The binder in this series, a nanobody, covered a mostly helical surface of a bacterial polymerase nucleotidyl transferase domain-containing protein, where phenylalanines and other nonpolar side chains lay among glutamates, glutamines and lysines. Nothing was tested at the bench: all structures and effects on binding were a model's predictions.

Target sequence: MSVSQIKTKIKKQELFLKSEFRVKKIGVFGSYSRNEQKKRSDIDILVEFSEEPGLFKFLALEEFLSQILNAKVDLVMKSALKPHIGKMILKEVNYI

Starting nanobody: EVQLVESGGGLVQAGGSLRLSCVASGIILSDYYMAWYRQPPGNERDWVATIIGRNAVYADSVKGRFTVSRDNAKNTLYLQMNSLEPEDTATYYCWDLERRIWGQGTLVTVSS

Here is the predicted structure of the unmutated complex.
Amino acid sequence: MSVSQIKTKIKKQELFLKSEFRVKKIGVFGSYSRNEQKKRSDIDILVEFSEEPGLFKFLALEEFLSQILNAKVDLVMKSALKPHIGKMILKEVNYI
Amino acid sequence: EVQLVESGGGLVQAGGSLRLSCVASGIILSDYYMAWYRQPPGNERDWVATIIGRNAVYADSVKGRFTVSRDNAKNTLYLQMNSLEPEDTATYYCWDLERRIWGQGTLVTVSS
């Protein structure tokens, strides 16, 4: 699955992501963003919320994204990024 | 014993309808995150639909044809399947995110 296909699948759910999960911005980073993914590579997703969720709702969002993408999703909040690693991720992220 | 049990599968002709049930036993059906998956013969398990609270989201291949609902009084999750196509042939499973348990599955065969 390409990064373009990932973005299309997530974009189709944009209103639901906003209303149910309060997603403000969402993007792809990591191996898929660099076109270095292997078969069964995890999909790294960066997310910002308009209203930060509790732990269970965050895990539900991660599971939901895994369902629609048919792949394991590693979901990361922008607000949880450490400064050094965060700068690297933000340089490569493909926002949707 | 704690389990999810699917039923309502069977043989149906293309264009037909079926309603699948997923009954929770030994637990109360989750009020939040439940899903339906299906596994076509010889293939991997595919996502079909998710219900989160009162809102449902569907895979593109079933949108407009399938409806997920729940009846908390009956401790049951439903999948209404209309306008069935041969490509819908699969074993259908329900999934409880909170408890991370699967049902045993119910076979749906759609003939042309």

Numbering runs sequentially along each chain, without an antibody scheme. Each step mutated the parent, meaning the best design up to that point, and was compared with it.

## Step 1: I52->L

The binder's I52, in CDR2, lay against the target's F16, E20 and F21. Mutation to leucine was predicted to diminish binding, and the starting design remained the parent. The variant could not be placed reliably on the target, so its contacts offered no explanation. Leucine matches isoleucine in size but branches farther from the backbone, so shape may have mattered.

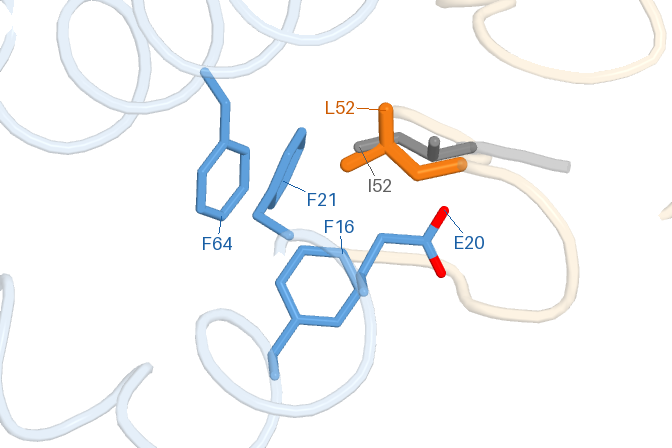
The I52->L site near target F16, E20, F21 and F64, with the old side chain in gray, the new one in orange and target residues in blue. In every panel, a dashed line is a polar contact in that particular model; the text follows the consensus of the predictions, so the two can differ.

## Step 2: Y33->M

In CDR1, Y33 touched the target's A60, F64 and Q67, and hydrogen-bonded to Q67 and the backbone of F64. With methionine there, binding was expected to increase, and this variant became the parent.

M33 rested against target A60, E63 and F64, while the binder's Y32 gained a hydrogen bond to target E20. A flexible, nonpolar side chain probably fitted this helix face well enough to outweigh the loss of tyrosine's hydrogen bonds.

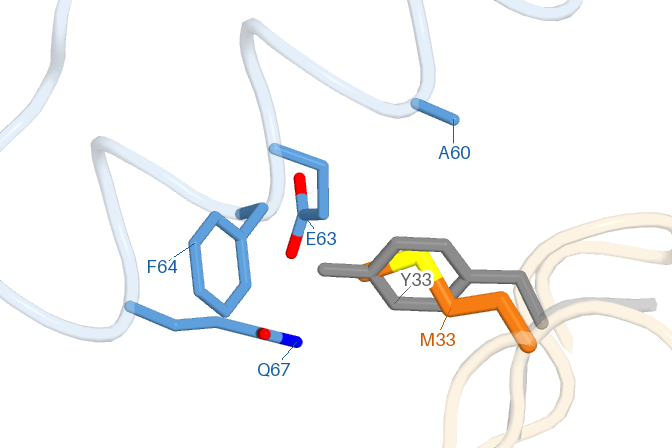
Y33->M with target A60, E63, F64 and Q67.

## Step 3: I52->Q

In the parent carrying M33, the binder's I52 touched target F16 and F21. Under I52->Q, the modelled interface became weaker, and the mutation was dropped.

Q52 met F16 and E20 instead. The binder's M33 gained target F16 and F21, and its T50 reached F64, but its Y32 lost E20, F56 and K57. A polar amide was probably a poor partner for the aromatic rings, and the effects seemed to spread into CDR1.

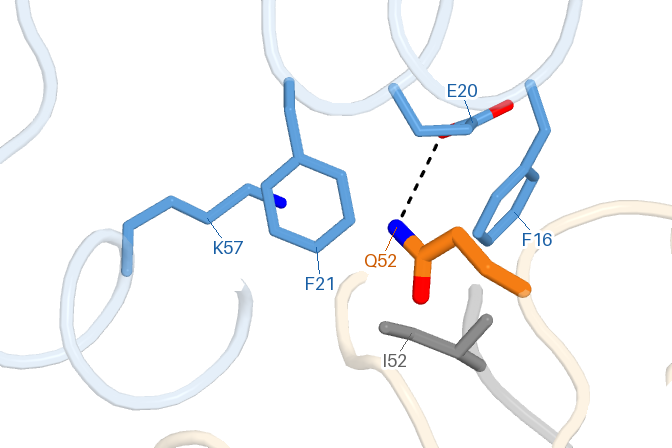
I52->Q with target F16, E20, F21 and K57.

## Step 4: Y32->D

The binder's Y32 hydrogen-bonded to target E20 and lay against F56, K57 and A60. Bearing aspartate instead, the binder was predicted to bind with about the same strength, and the parent was retained.

D32 made no lasting contact. The binder's M33 moved from target A60, E63 and F64 to F21 and K57, and its T50 picked up F64. These new contacts may have compensated for the missing ring.

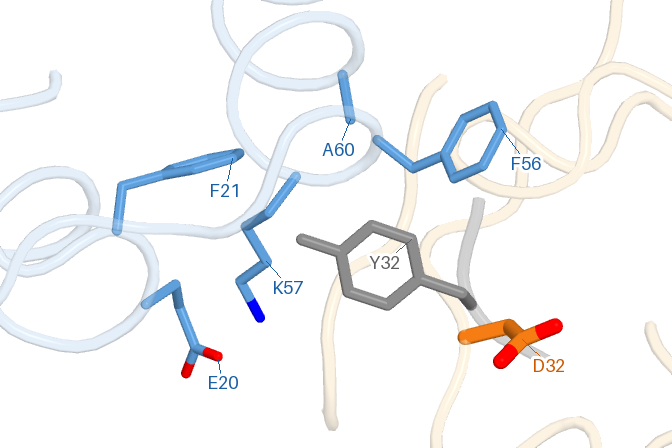
Y32->D with target E20, F21, F56, K57 and A60.

## Step 5: L97->V

In CDR3, L97 sat against the target's F56, A60 and E63. The valine variant was a worse predicted binder than the parent and was set aside. Its position on the target was uncertain, but valine is shorter than leucine and plausibly could not cover the same surface.

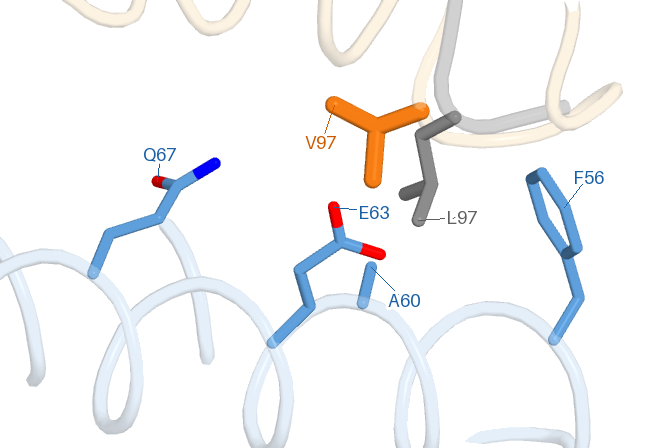
L97->V with target F56, A60, E63 and Q67.

## Step 6: T50->M

The binder's T50, in CDR2, formed a hydrogen bond with target Q67. Methionine at this position greatly diminished predicted binding, so threonine stayed. No dependable arrangement of the complex emerged. The mutation removed a hydroxyl and added length, and either change could have been responsible.

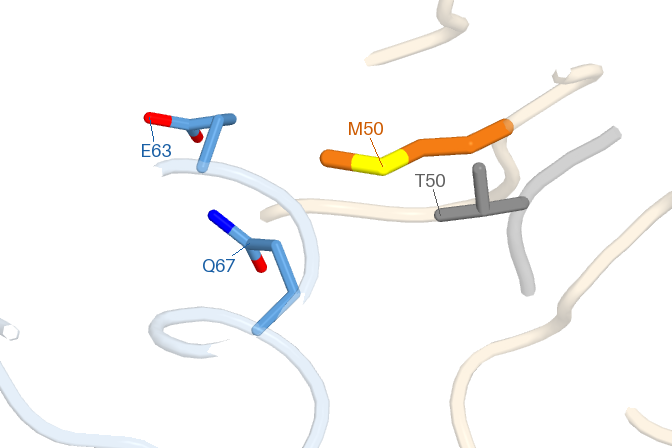
T50->M with target E63 and Q67.

## Step 7: I52->L

Leucine was tried again at position 52, now alongside M33, where the parent's isoleucine touched target F16 and F21. Binding was expected to decrease, and the parent stood.

L52 touched F16 and E20, as glutamine had. Again the binder's M33 gained target F16 and F21 while its Y32 lost E20, F56 and K57; its W47 also gained a hydrogen bond to Q67. Since polar and nonpolar replacements caused similar shifts, isoleucine's branching close to the backbone was probably the useful feature.

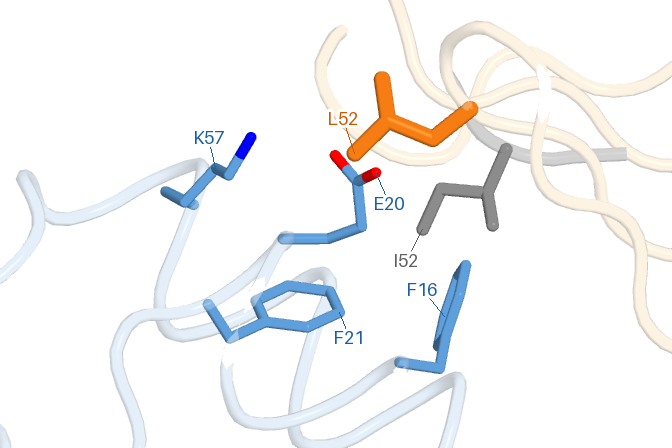
I52->L with target F16, E20, F21 and K57.

## Step 8: Y32->N

Asparagine replaced the CDR1 tyrosine that contacted target E20, F56, K57 and A60. Under this mutation, the computed interface became neither clearly stronger nor weaker, and the parent was kept.

Like aspartate, N32 had no persistent partner. The binder's M33 traded target A60, E63 and F64 for F21, and its W95 came against E63 and hydrogen-bonded to it. Tyrosine's many contacts thus seemed replaceable, perhaps because other residues could adjust.

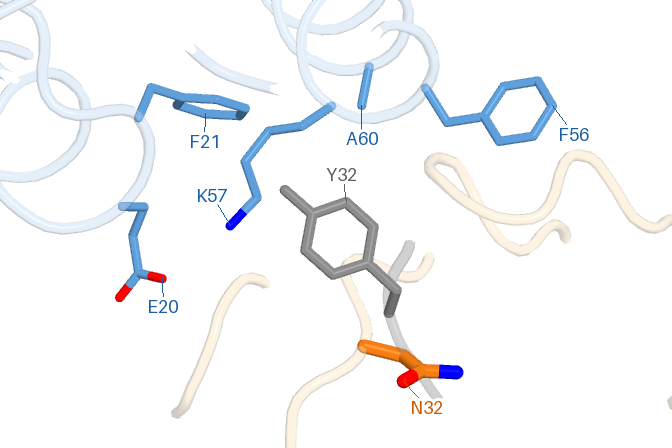
Y32->N with target E20, F21, F56, K57 and A60.

## Step 9: R100->F

The binder's R100, in CDR3, had no consistent contact with the target. Bearing phenylalanine there, the binder was predicted to bind less strongly, and the mutation was discarded. The variant had no well-defined placement, and the contacts did not explain the loss.

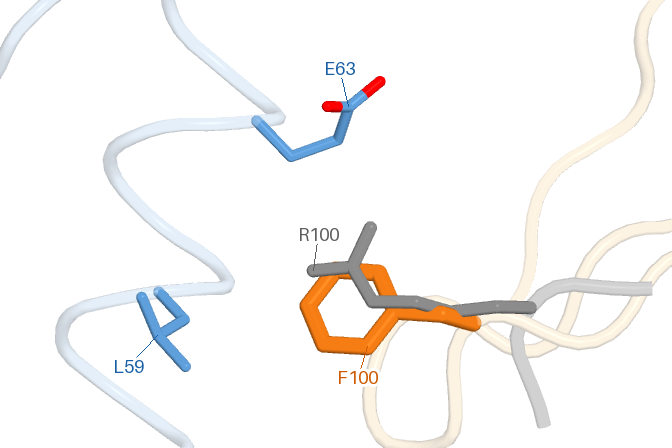
R100->F with target L59 and E63.

## Step 10: T50->Y

Tyrosine took the place of the binder's T50, the hydrogen-bond partner of target Q67. This variant was a far worse predicted binder than the parent and went no further. The modelled complex was unreliable. Tyrosine has a hydroxyl too, but carries it at the end of a bulky ring, probably too far out to stand in for threonine's.

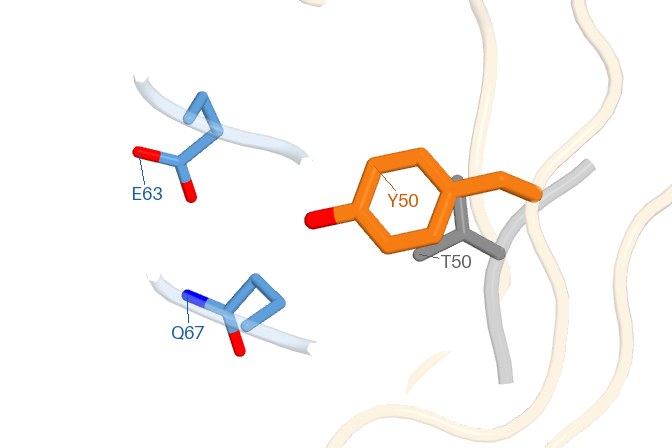
T50->Y with target E63 and Q67.

## Step 11: T50->H

The same threonine, with its bond to target Q67, was next changed to histidine. Predicted binding was sharply diminished, leaving the parent in place, and again the binder could not be positioned with confidence. Methionine, tyrosine and histidine differ chemically but are all larger than threonine, which suggested limited room at this site.

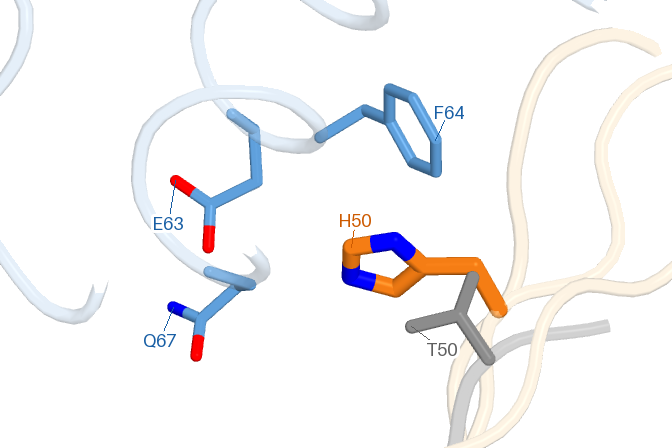
T50->H with target E63, F64 and Q67.

## Step 12: R100->V

Valine replaced the binder's R100, which had no regular partner on the target. Binding was expected to fall steeply relative to the parent, so arginine was retained.

No trustworthy complex was obtained, and the contacts again gave no reason. Both replacements were nonpolar and removed a positive charge, so arginine may have supported the shape of CDR3 or provided longer-range attraction to the target.

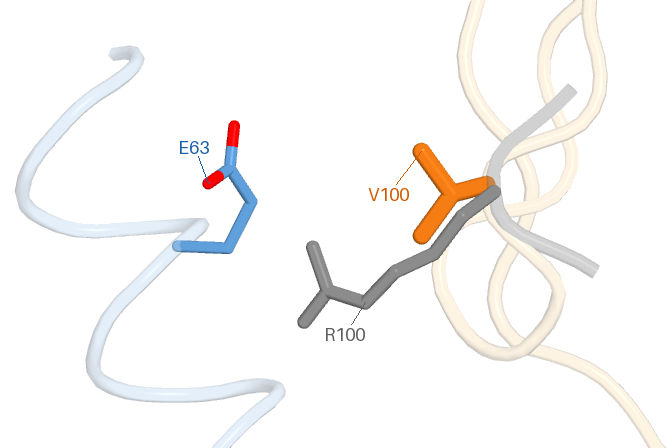
R100->V with target E63.

## Step 13: L97->R

The binder's L97, lying against target F56, A60 and E63, was changed to arginine. Under this mutation the modelled interface became weaker, and the parent was unchanged.

R97 touched only E63, with no salt bridge evident despite their opposite charges. Losing the nonpolar contact with F56 and A60 was the likely cost.

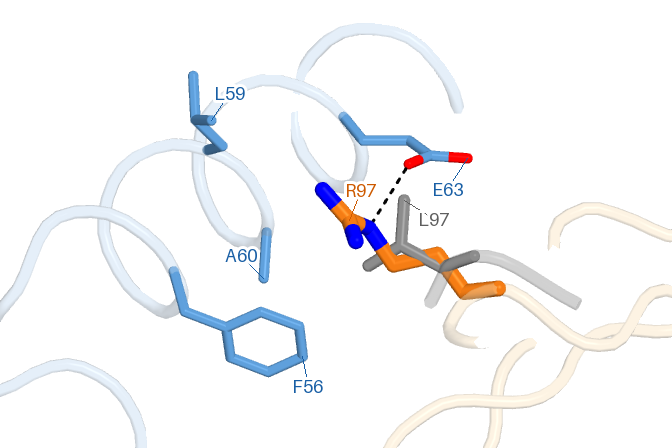
L97->R with target F56, L59, A60 and E63.

## Step 14: L97->F

Phenylalanine was then substituted for the same leucine, beside target F56, A60 and E63. Bearing this mutation, the binder was predicted to bind much more strongly, and Y33->M/L97->F became the parent.

F97 kept leucine's partners and also reached target L59, while the binder's W95 came to rest against E63. The broad ring probably covered more of this largely nonpolar patch, consistent with the poorer results for short valine and charged arginine.

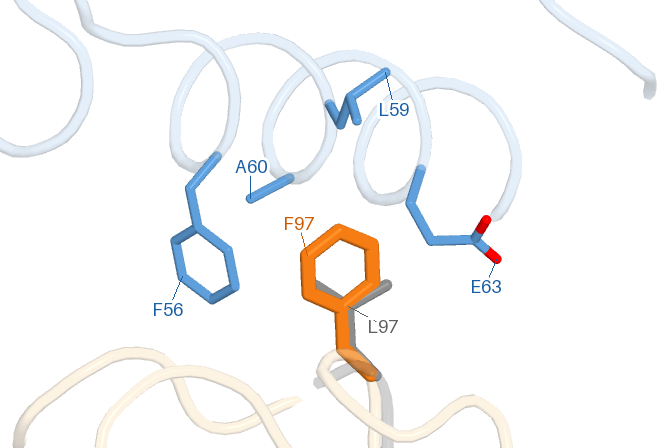
L97->F with target F56, L59, A60 and E63.

## Step 15: F97->N

The binder's F97, spanning target F56, L59, A60 and E63, was mutated to asparagine. The variant was a much worse predicted binder than the parent, so phenylalanine stayed.

N97 only grazed A60 and E63, and the binder's W95 lost its contact with E63. Being both small and polar, asparagine apparently lacked the reach and the nonpolar surface that this site favored.

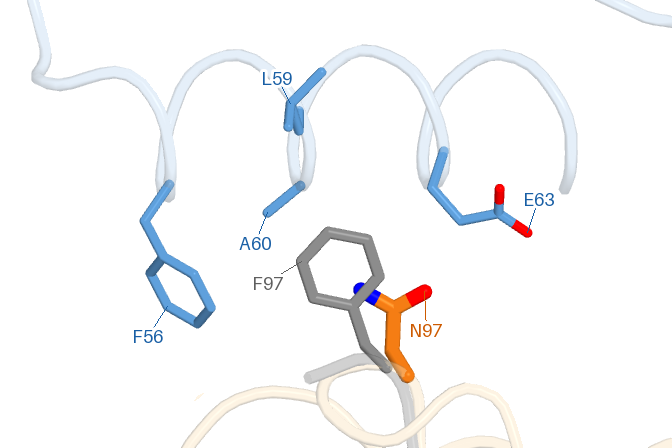
F97->N with target F56, L59, A60 and E63.

## Step 16: V57->F

In CDR2, the binder's V57 touched target F16 and F64. Mutation to phenylalanine enhanced predicted binding, and the variant became the parent.

F57 kept both aromatic partners and extended to target Q13. Elsewhere, the binder's Y37 gained a hydrogen bond to E63, and its Y32 and T50 settled against E20 and Q67, respectively. Its I52 lost target F21, and its D60 lost a salt bridge to target K12. Fuller contact with the target's rings likely helped outweigh these losses, although the other shifts may have contributed.

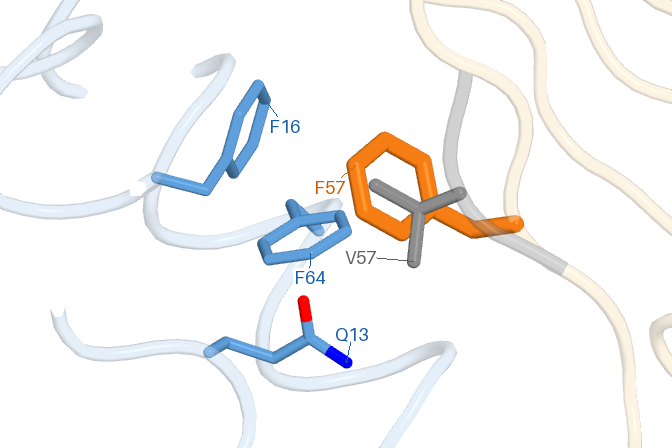
V57->F with target Q13, F16 and F64.

## The resulting design

The best design overall was Y33->M/V57->F/L97->F. It was predicted to bind far better than the starting nanobody, with a confidently modelled interface.

Final sequence: EVQLVESGGGLVQAGGSLRLSCVASGIILSDYMMAWYRQPPGNERDWVATIIGRNAFYADSVKGRFTVSRDNAKNTLYLQMNSLEPEDTATYYCWDFERRIWGQGTLVTVSS

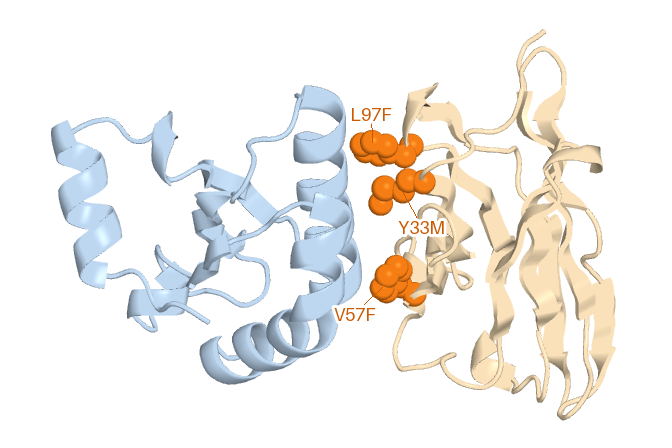
The whole final complex, with the target in pale blue, the binder in pale orange and the side chains that differ from the start as orange spheres.

## What the target favored

The predictions favored nonpolar coverage of the target's helices. The binder's position 97 did best with an aromatic ring across target F56, L59, A60 and E63, and position 57 preferred phenylalanine to valine beside Q13, F16 and F64. Position 33 preferred flexible methionine to tyrosine against A60, E63 and F64, while position 52 favored branched isoleucine near F16.

Polar contacts accompanied this core. The binder's small T50 hydrogen-bonded to target Q67, and its framework Y37 bonded to E63 and Q67. In the final model, binder W47 also lay against target Q67 and I68, and binder E44 and D60 formed salt bridges with target R40 and K9, respectively, though none of these framework positions was varied.

Position 32 tolerated small polar replacements without gaining from them. The predictions argued against larger side chains at 50, leucine or glutamine at 52, short or polar residues at 97, and nonpolar replacements for R100, even though that arginine had no stable contact with the target.